# Side-chain chemistry of a nanobody against prefoldin subunit 4

This site on prefoldin subunit 4, from Saccharomycetales, poses a mixed chemical problem. Helices rich in acidic residues lie beside strands bearing aliphatic, aromatic and methionine side chains. A binder has to cover nonpolar surface while accommodating charged groups and backbone edges that are costly to strip of water.

Target sequence: MDLLPEGKKNNTQVSFEDQQKINEFSKLIMRKDSLELELAKQRQEKEYLEDVSLEIELLDEEELVQYKIGDLFMLMKQSEVVEQLEKDSEIIDKTIDELESKESDLDGRLSELKTALYAKFGDNINLER

Starting nanobody (VHH): ELQLVESGGGLVQAGGSLTVSCAASGFRSYFYSMGWSRQAPGKERELVAGIFYYGNTDYADTVKGRFTISRDNAKNTLYLQMNSLKPEDTAMYYCARIKSPLNLDLPADYWGQGTQVTVSG

Here is the predicted structure of the unmutated complex.
Amino acid sequence: MDLLPEGKKNNTQVSFEDQQKINEFSKLIMRKDSLELELAKQRQEKEYLEDVSLEIELLDEEELVQYKIGDLFMLMKQSEVVEQLEKDSEIIDKTIDELESKESDLDGRLSELKTALYAKFGDNINLER
Amino acid sequence: ELQLVESGGGLVQAGGSLTVSCAASGFRSYFYSMGWSRQAPGKERELVAGIFYYGNTDYADTVKGRFTISRDNAKNTLYLQMNSLKPEDTAMYYCARIKSPLNLDLPADYWGQGTQVTVSG
Repeated sequence: MDLLPEGKKNNTQVSFEDQQKINEFSKLIMRKDSLELELAKQRQEKEYLEDVSLEIELLDEEELVQYKIGDLFMLMKQSEVVEQLEKDSEIIDKTIDELESKESDLDGRLSELKTALYAKFGDNINLER
Repeated sequence: ELQLVESGGGLVQAGGSLTVSCAASGFRSYFYSMGWSRQAPGKERELVAGIFYYGNTDYADTVKGRFTISRDNAKNTLYLQMNSLKPEDTAMYYCARIKSPLNLDLPADYWGQGTQVTVSG
């Protein structure tokens, strides 16, 4: 966020209240950037669960699948994995919904701050990213 | 971004016990099958304990009855309790994320840096 460079006339004084709005805007942009990073992580885990679901749905409901890694083997019942996938999908969907709601709230407050600062400073400020 | 960080290794006498732990970050470890592997000098890495996505556990014959794998989903942490330790258990112990069941032939895709367990005797 920047005030315009030297060489342009600025007939509007920057008050303490204006500085507080500029500071809040900057803080909220940083929070939004962090939130978007977290959303990307959650969406990546959602894609993983969707991939698992596609593979597991091809098996019969009562099928026990045994595969071996070294000396270990895994025994899974298709229906038990599907039930767990449904629970985990609900967790990730709820997390994503909460983050998206927070982003919407941030966007609302950012829009209010943009409106107020542009109304006062016009072309003398740039709040675009 | 994805990290598996093992800790709790050390020197222990034969017959003793030790717990190693693995803190996961950057992903939910309980969405995956997880395991503990070990590698002794001059030997290949071997998977000794696994905890599967839906909660079941299994162990290599060489540690069955002595080792217990568990996890704390709230802490995103995997544990290996090792009892009745023998000199042949001396190895670097690695936490492992086992690749998705989408391809049952795939090996683990992430490993930690390991924690050394040394059993004297």

Residues are numbered sequentially along each chain, not by an antibody scheme. All structures and outcomes here are predictions from a structural model, unverified by measurement.

## 1. Isoleucine 98 to tryptophan

With isoleucine 98 changed to tryptophan in CDR3, the binder is predicted to hold the target far more firmly than the starting design does. Both side chains rest against the target's Ile69. The new contacts arise further along the loop, where Lys99 meets the target's Tyr48 and the backbone of Ser100 hydrogen-bonds to it. The larger indole may both cover Ile69 better and settle the loop against the helix. This becomes the best design so far.

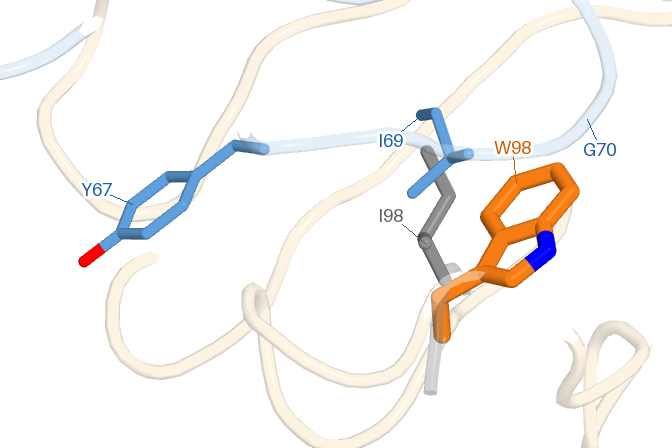
Isoleucine 98 to tryptophan beside target Tyr67, Ile69 and Gly70, with the old side chain gray, the new one orange and target residues blue. In every panel, a dashed line is a polar contact in that particular model; the description keeps to bonds found in a majority of the models.

## 2. Glycine 50 to leucine, phenylalanine 52 to tyrosine

Carrying glycine 50 to leucine and phenylalanine 52 to tyrosine in CDR2, the nanobody is expected to bind more weakly than the best design so far. Phe52 lies against the target's Tyr67, Lys68, Ile69, Leu72, Phe73 and Met74, whereas Tyr52 keeps only Met74. Leu50 reaches the target's Leu72, which glycine only grazes. Either the added bulk or the hydroxyl could displace the ring, and neither edit is kept.

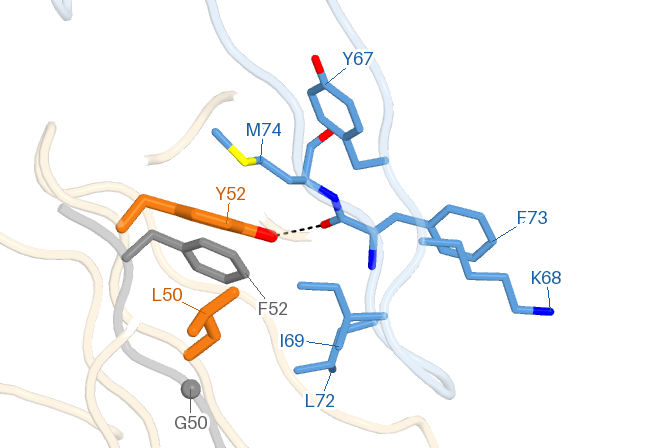
Glycine 50 to leucine and phenylalanine 52 to tyrosine, with target Tyr67, Ile69, Leu72 and Met74.

## 3. Proline 101 to leucine

The predicted effect on affinity of proline 101 to leucine, in CDR3, is strongly detrimental. Proline sits against the target's Val52 and Tyr67, but the leucine design cannot be placed reliably, so its contacts are unknown. A longer, branched side chain may not fit between helix and strand. Proline stays.

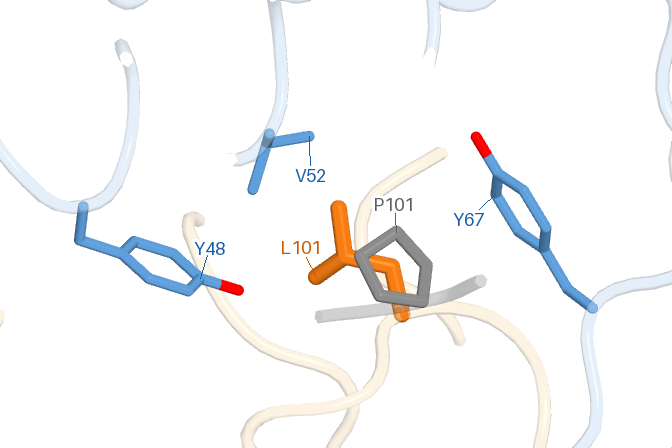
Proline 101 to leucine, overlaid on the earlier pose, with target Tyr48, Val52 and Tyr67.

## 4. Tyrosine 54 to arginine

Tyrosine 54 to arginine, in CDR2, is modelled as sharply affinity-lowering. Tyr54 touches the target's Met76, Glu80 and Gln84, and no dependable complex emerges with arginine. Although Glu80 might seem to invite a positive charge, nonpolar contact around Met76 probably matters more. The edit is dropped.

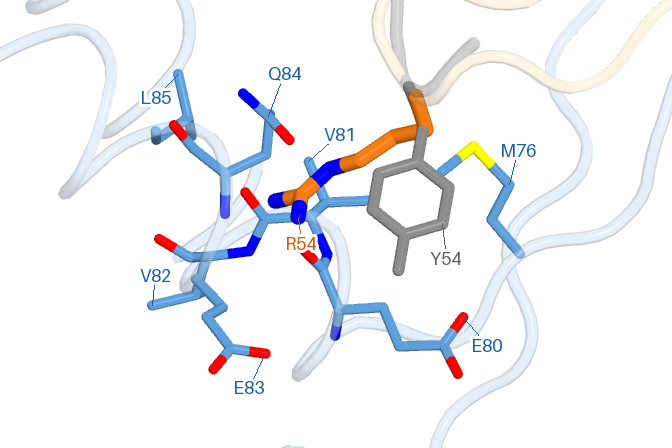
Tyrosine 54 to arginine, overlaid on the earlier pose, with target Met76, Glu80, Val81 and Gln84.

## 5. Phenylalanine 52 to tyrosine, tyrosine 54 to phenylalanine

The model estimates that phenylalanine 52 to tyrosine with tyrosine 54 to phenylalanine greatly diminishes binding. Tyr52 keeps the target's Tyr67 and hydrogen-bonds to the backbone of Lys68 and Ile69, but leaves Leu72, Phe73 and Met74. Phe54 meets the target's Tyr67, Met76 and Val81.

The whole binder shifts. Its Asp105 gains a salt bridge to target Lys68, while Leu47, Asp58 and Trp98 lose their contacts with target Leu72, Phe73 and Ile69, respectively. The new polar bonds apparently do not repay the lost fit, and both edits are set aside.

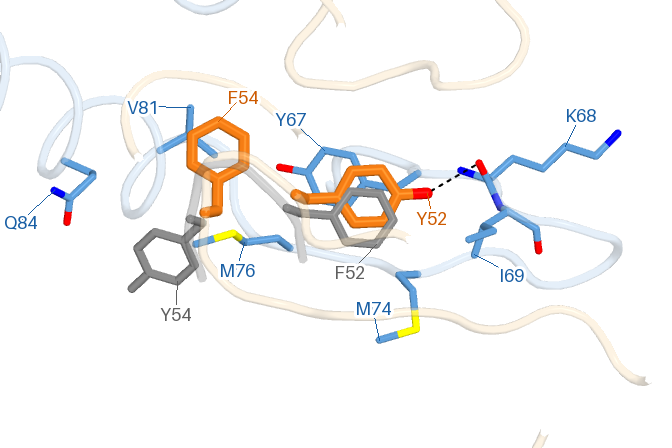
Phenylalanine 52 to tyrosine and tyrosine 54 to phenylalanine, with target Tyr67, Lys68, Ile69, Met76 and Val81.

## 6. Phenylalanine 52 to isoleucine

For phenylalanine 52 to isoleucine, the computed consequence is a large loss in binding. The broad contact of Phe52 with the target's strands gives way to an uncertain binding mode. Isoleucine is also nonpolar, which suggests that this spot needs the reach and flatness of a phenyl ring as well. Phenylalanine stays.

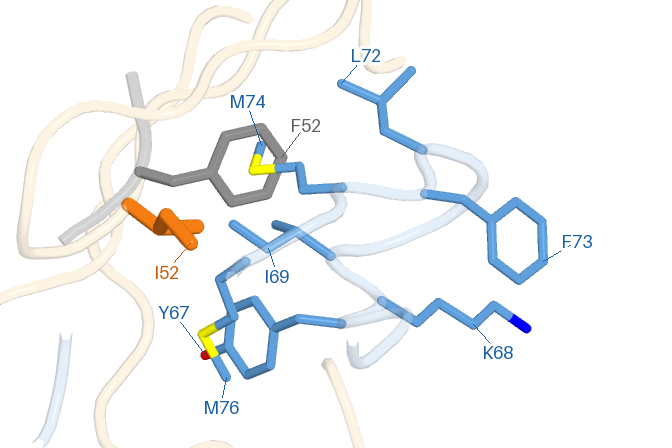
Phenylalanine 52 to isoleucine, with target Tyr67, Ile69, Leu72, Phe73 and Met74.

## 7. Arginine 28 to lysine, proline 101 to valine

With arginine 28 changed to lysine in CDR1 and proline 101 to valine in CDR3, the binder is predicted to hold the target far less firmly. Arg28 forms a salt bridge with the target's Glu45 and hydrogen-bonds to Gln42 and Thr95. The edited design has no trustworthy placement. Lysine keeps the charge but offers fewer hydrogen bonds, and valine may crowd or reshape its loop, so either could be responsible. Neither is carried forward.

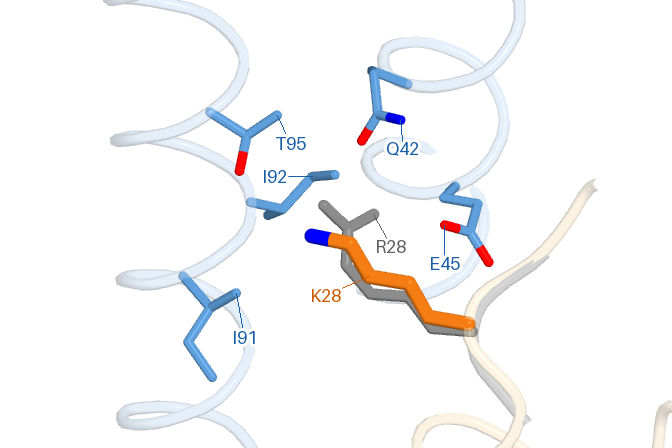
Arginine 28 to lysine, overlaid on the earlier pose, with target Gln42, Glu45 and Thr95.

## 8. Leucine 102 to glutamate

Carrying leucine 102 to glutamate in CDR3, the nanobody is expected to be a much weaker binder than the best design so far. Leu102 nestles against the target's Glu55, Ile56 and Tyr67, while the glutamate design yields no convincing complex. A carboxylate here would probably lose hydration and be repelled by Glu55. Leucine is retained.

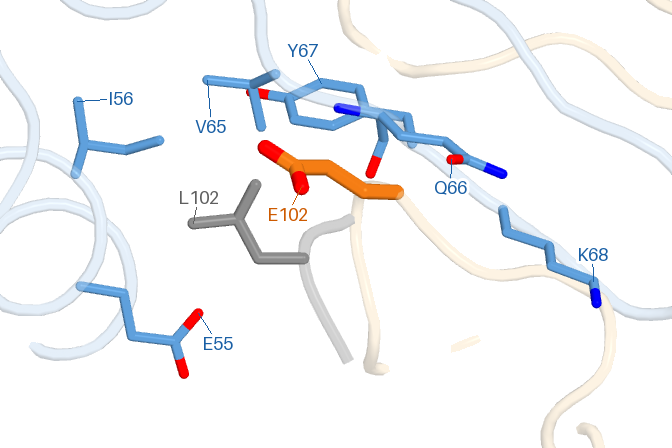
Leucine 102 to glutamate, overlaid on the earlier pose, with target Glu55, Ile56 and Tyr67.

## 9. Tyrosine 54 to methionine, proline 101 to alanine

Together, tyrosine 54 to methionine and proline 101 to alanine are modelled as affinity-enhancing. Met54 keeps the target's Met76, Glu80 and Gln84 and adds Val81. Ala101 gives up proline's packing and only brushes the target. Meanwhile, the binder's Tyr53 and Ser100 reach target Tyr67, and Ser100 adds a hydrogen bond to target Tyr48.

Flexible methionine may follow the surface better, and alanine may let CDR3 settle closer, but their contributions cannot be separated. Both edits enter the best design so far.

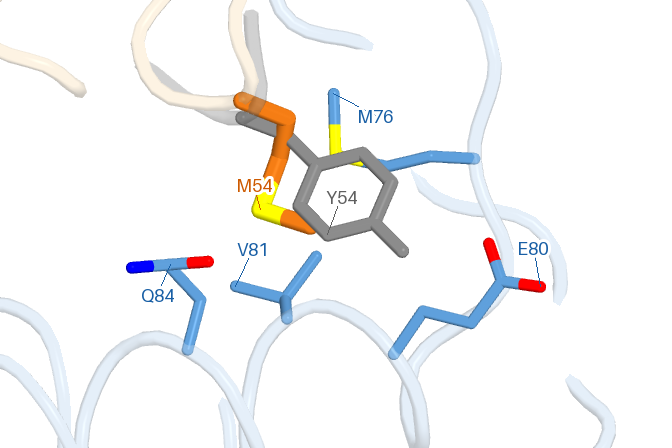
Tyrosine 54 to methionine, with target Met76, Glu80, Val81 and Gln84.

## 10. Phenylalanine 31 to arginine

The expected effect on affinity of phenylalanine 31 to arginine, in CDR1, is severely detrimental. Phe31 lies against Glu45, Leu49 and Asp88 on the target's helices. With arginine, the binder's position is unresolved. Despite the flanking acids, this spot seems to suit a ring that covers Leu49 better than it suits a countercharge. The edit is discarded.

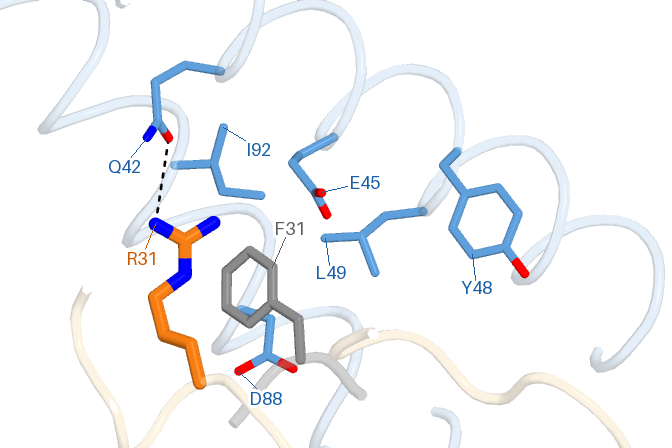
Phenylalanine 31 to arginine, with target Glu45, Tyr48, Leu49 and Asp88.

## 11. Phenylalanine 52 to tyrosine, aspartate 58 to threonine

The model estimates that phenylalanine 52 to tyrosine with aspartate 58 to threonine, both in CDR2, greatly weakens binding. Tyr52 retains only the target's Tyr67 and Ile69. Thr58 touches target Ile69, replacing aspartate's contact with Leu72 and its hydrogen bond to the Phe73 backbone. The binder's Leu47 and Trp98 also lose their strand contacts, despite some gains elsewhere.

Neither edit is kept. Every design with Tyr52 fares worse, which casts suspicion on the hydroxyl, although that edit is never made alone.

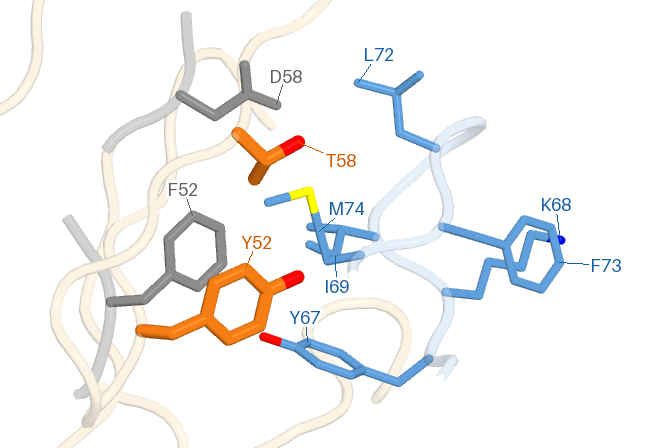
Phenylalanine 52 to tyrosine and aspartate 58 to threonine, with target Tyr67, Ile69, Leu72 and Phe73.

## 12. Tyrosine 53 to phenylalanine

For tyrosine 53 to phenylalanine, in CDR2, the computed consequence is a gain in binding. Tyr53 touches the target's Tyr67, Gln84, Leu85 and Asp88, hydrogen-bonding to the last. Phe53 lies against target Tyr67 and Val81. Elsewhere, Phe31 gains target Ile92 and Asp105 gains target Gly70, while Leu102 loses target Ile56.

Without its hydroxyl the ring seems free to take a more nonpolar seat, and the lost hydrogen bond may have been worth little in competition with water. This becomes the best design so far.

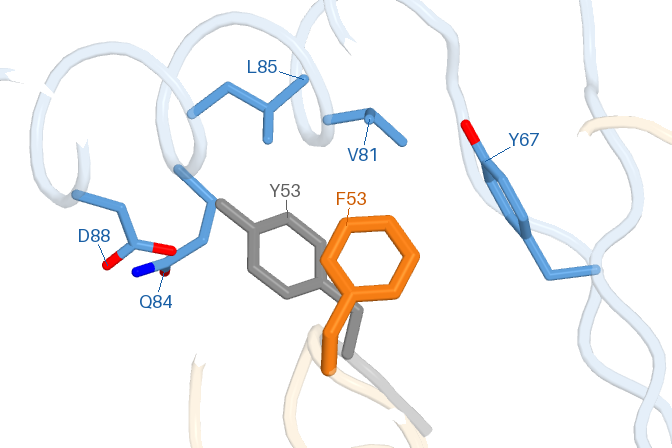
Tyrosine 53 to phenylalanine, with target Tyr67, Val81, Gln84, Leu85 and Asp88.

## 13. Asparagine 103 to arginine

With asparagine 103 changed to arginine in CDR3, the binder is predicted to hold the target about as firmly. Asn103 makes a backbone-to-backbone hydrogen bond with the target's Gln66, whereas Arg103 only skims target Leu59. The contacts do not explain why losing that bond costs so little. Asparagine stays.

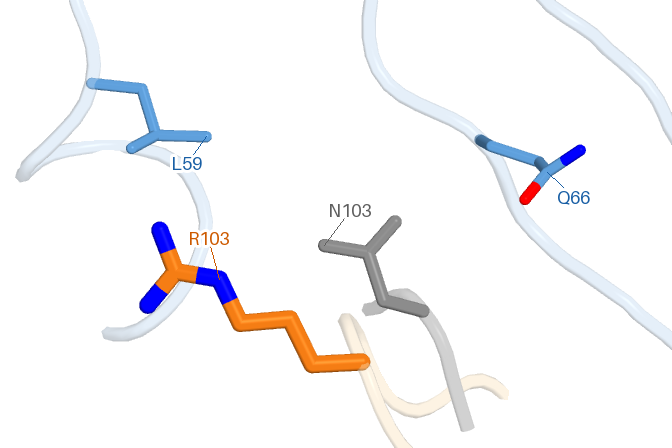
Asparagine 103 to arginine, with target Leu59 and Gln66.

## 14. Asparagine 103 to serine

Carrying asparagine 103 to serine, the nanobody is expected to bind much like the best design so far. Serine preserves the main-chain hydrogen bond to the target's Gln66, and the side chain at this position appears to contribute little. The edit is not adopted.

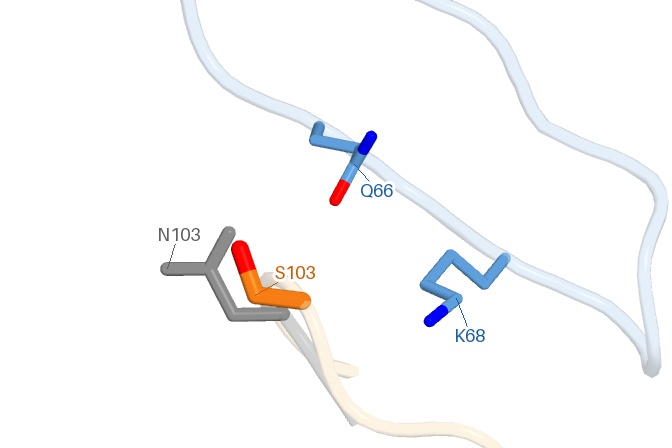
Asparagine 103 to serine, with target Gln66 and Lys68.

## 15. Threonine 57 to isoleucine, lysine 99 to leucine

The predicted effect on affinity of threonine 57 to isoleucine in CDR2 with lysine 99 to leucine in CDR3 is strongly detrimental. Position 57 has no lasting target contact in either form, and Leu99 meets the target's Tyr48 as lysine does. Leu102 regains target Ile56, but Ser100 leaves target Tyr67, and Asn103 and Asp105 lose their hydrogen bonds to the target backbone at Gln66 and Gly70. This suggests a rearranged CDR3, though neither edit can be singled out. Both are dropped.

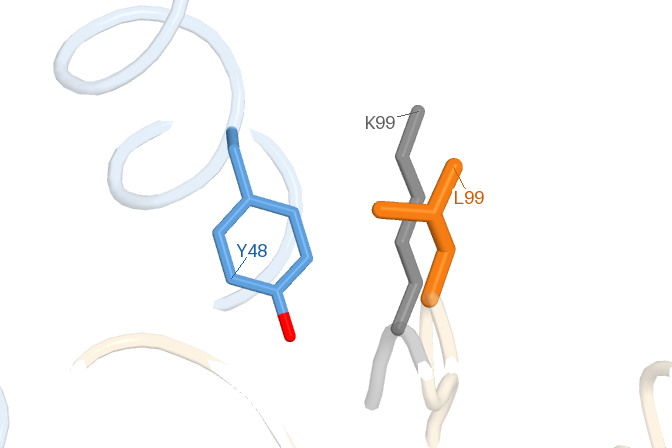
Lysine 99 to leucine, with target Tyr48.

## What this target wants from a binder

The best design overall is design 12, predicted to bind far better than the start, with a confidently modelled interface. It carries isoleucine 98 to tryptophan, tyrosine 54 to methionine, proline 101 to alanine and tyrosine 53 to phenylalanine.

Final sequence: ELQLVESGGGLVQAGGSLTVSCAASGFRSYFYSMGWSRQAPGKERELVAGIFFMGNTDYADTVKGRFTISRDNAKNTLYLQMNSLKPEDTAMYYCARWKSALNLDLPADYWGQGTQVTVSG

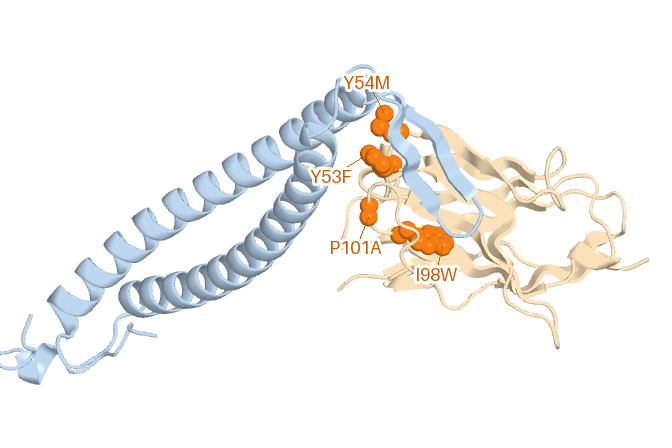
The final complex, with the target pale blue, the binder pale orange and the side chains that differ from the start as orange spheres.

The predictions favor a nonpolar center in CDR2: a plain phenyl ring at 52 across the target's strands, another at 53 against target Tyr67 and Val81, and an uncharged side chain such as methionine at 54. In CDR3 they favor tryptophan at 98, a compact residue at 101 and leucine at 102, while 103 tolerates quite different polar side chains. In CDR1, Phe31 covers the target's Leu49.

The favored designs surround this center with polar links, from Arg28 to target Glu45, from Ser100 to target Tyr48, and from Asp58, Asn103 and Asp105 to the target's backbone. The predictions argue against arginine at 31 or 54, even with acids nearby, and against glutamate at 102, leucine at 101 and isoleucine at 52. Tyrosine at 52 is probably best avoided too.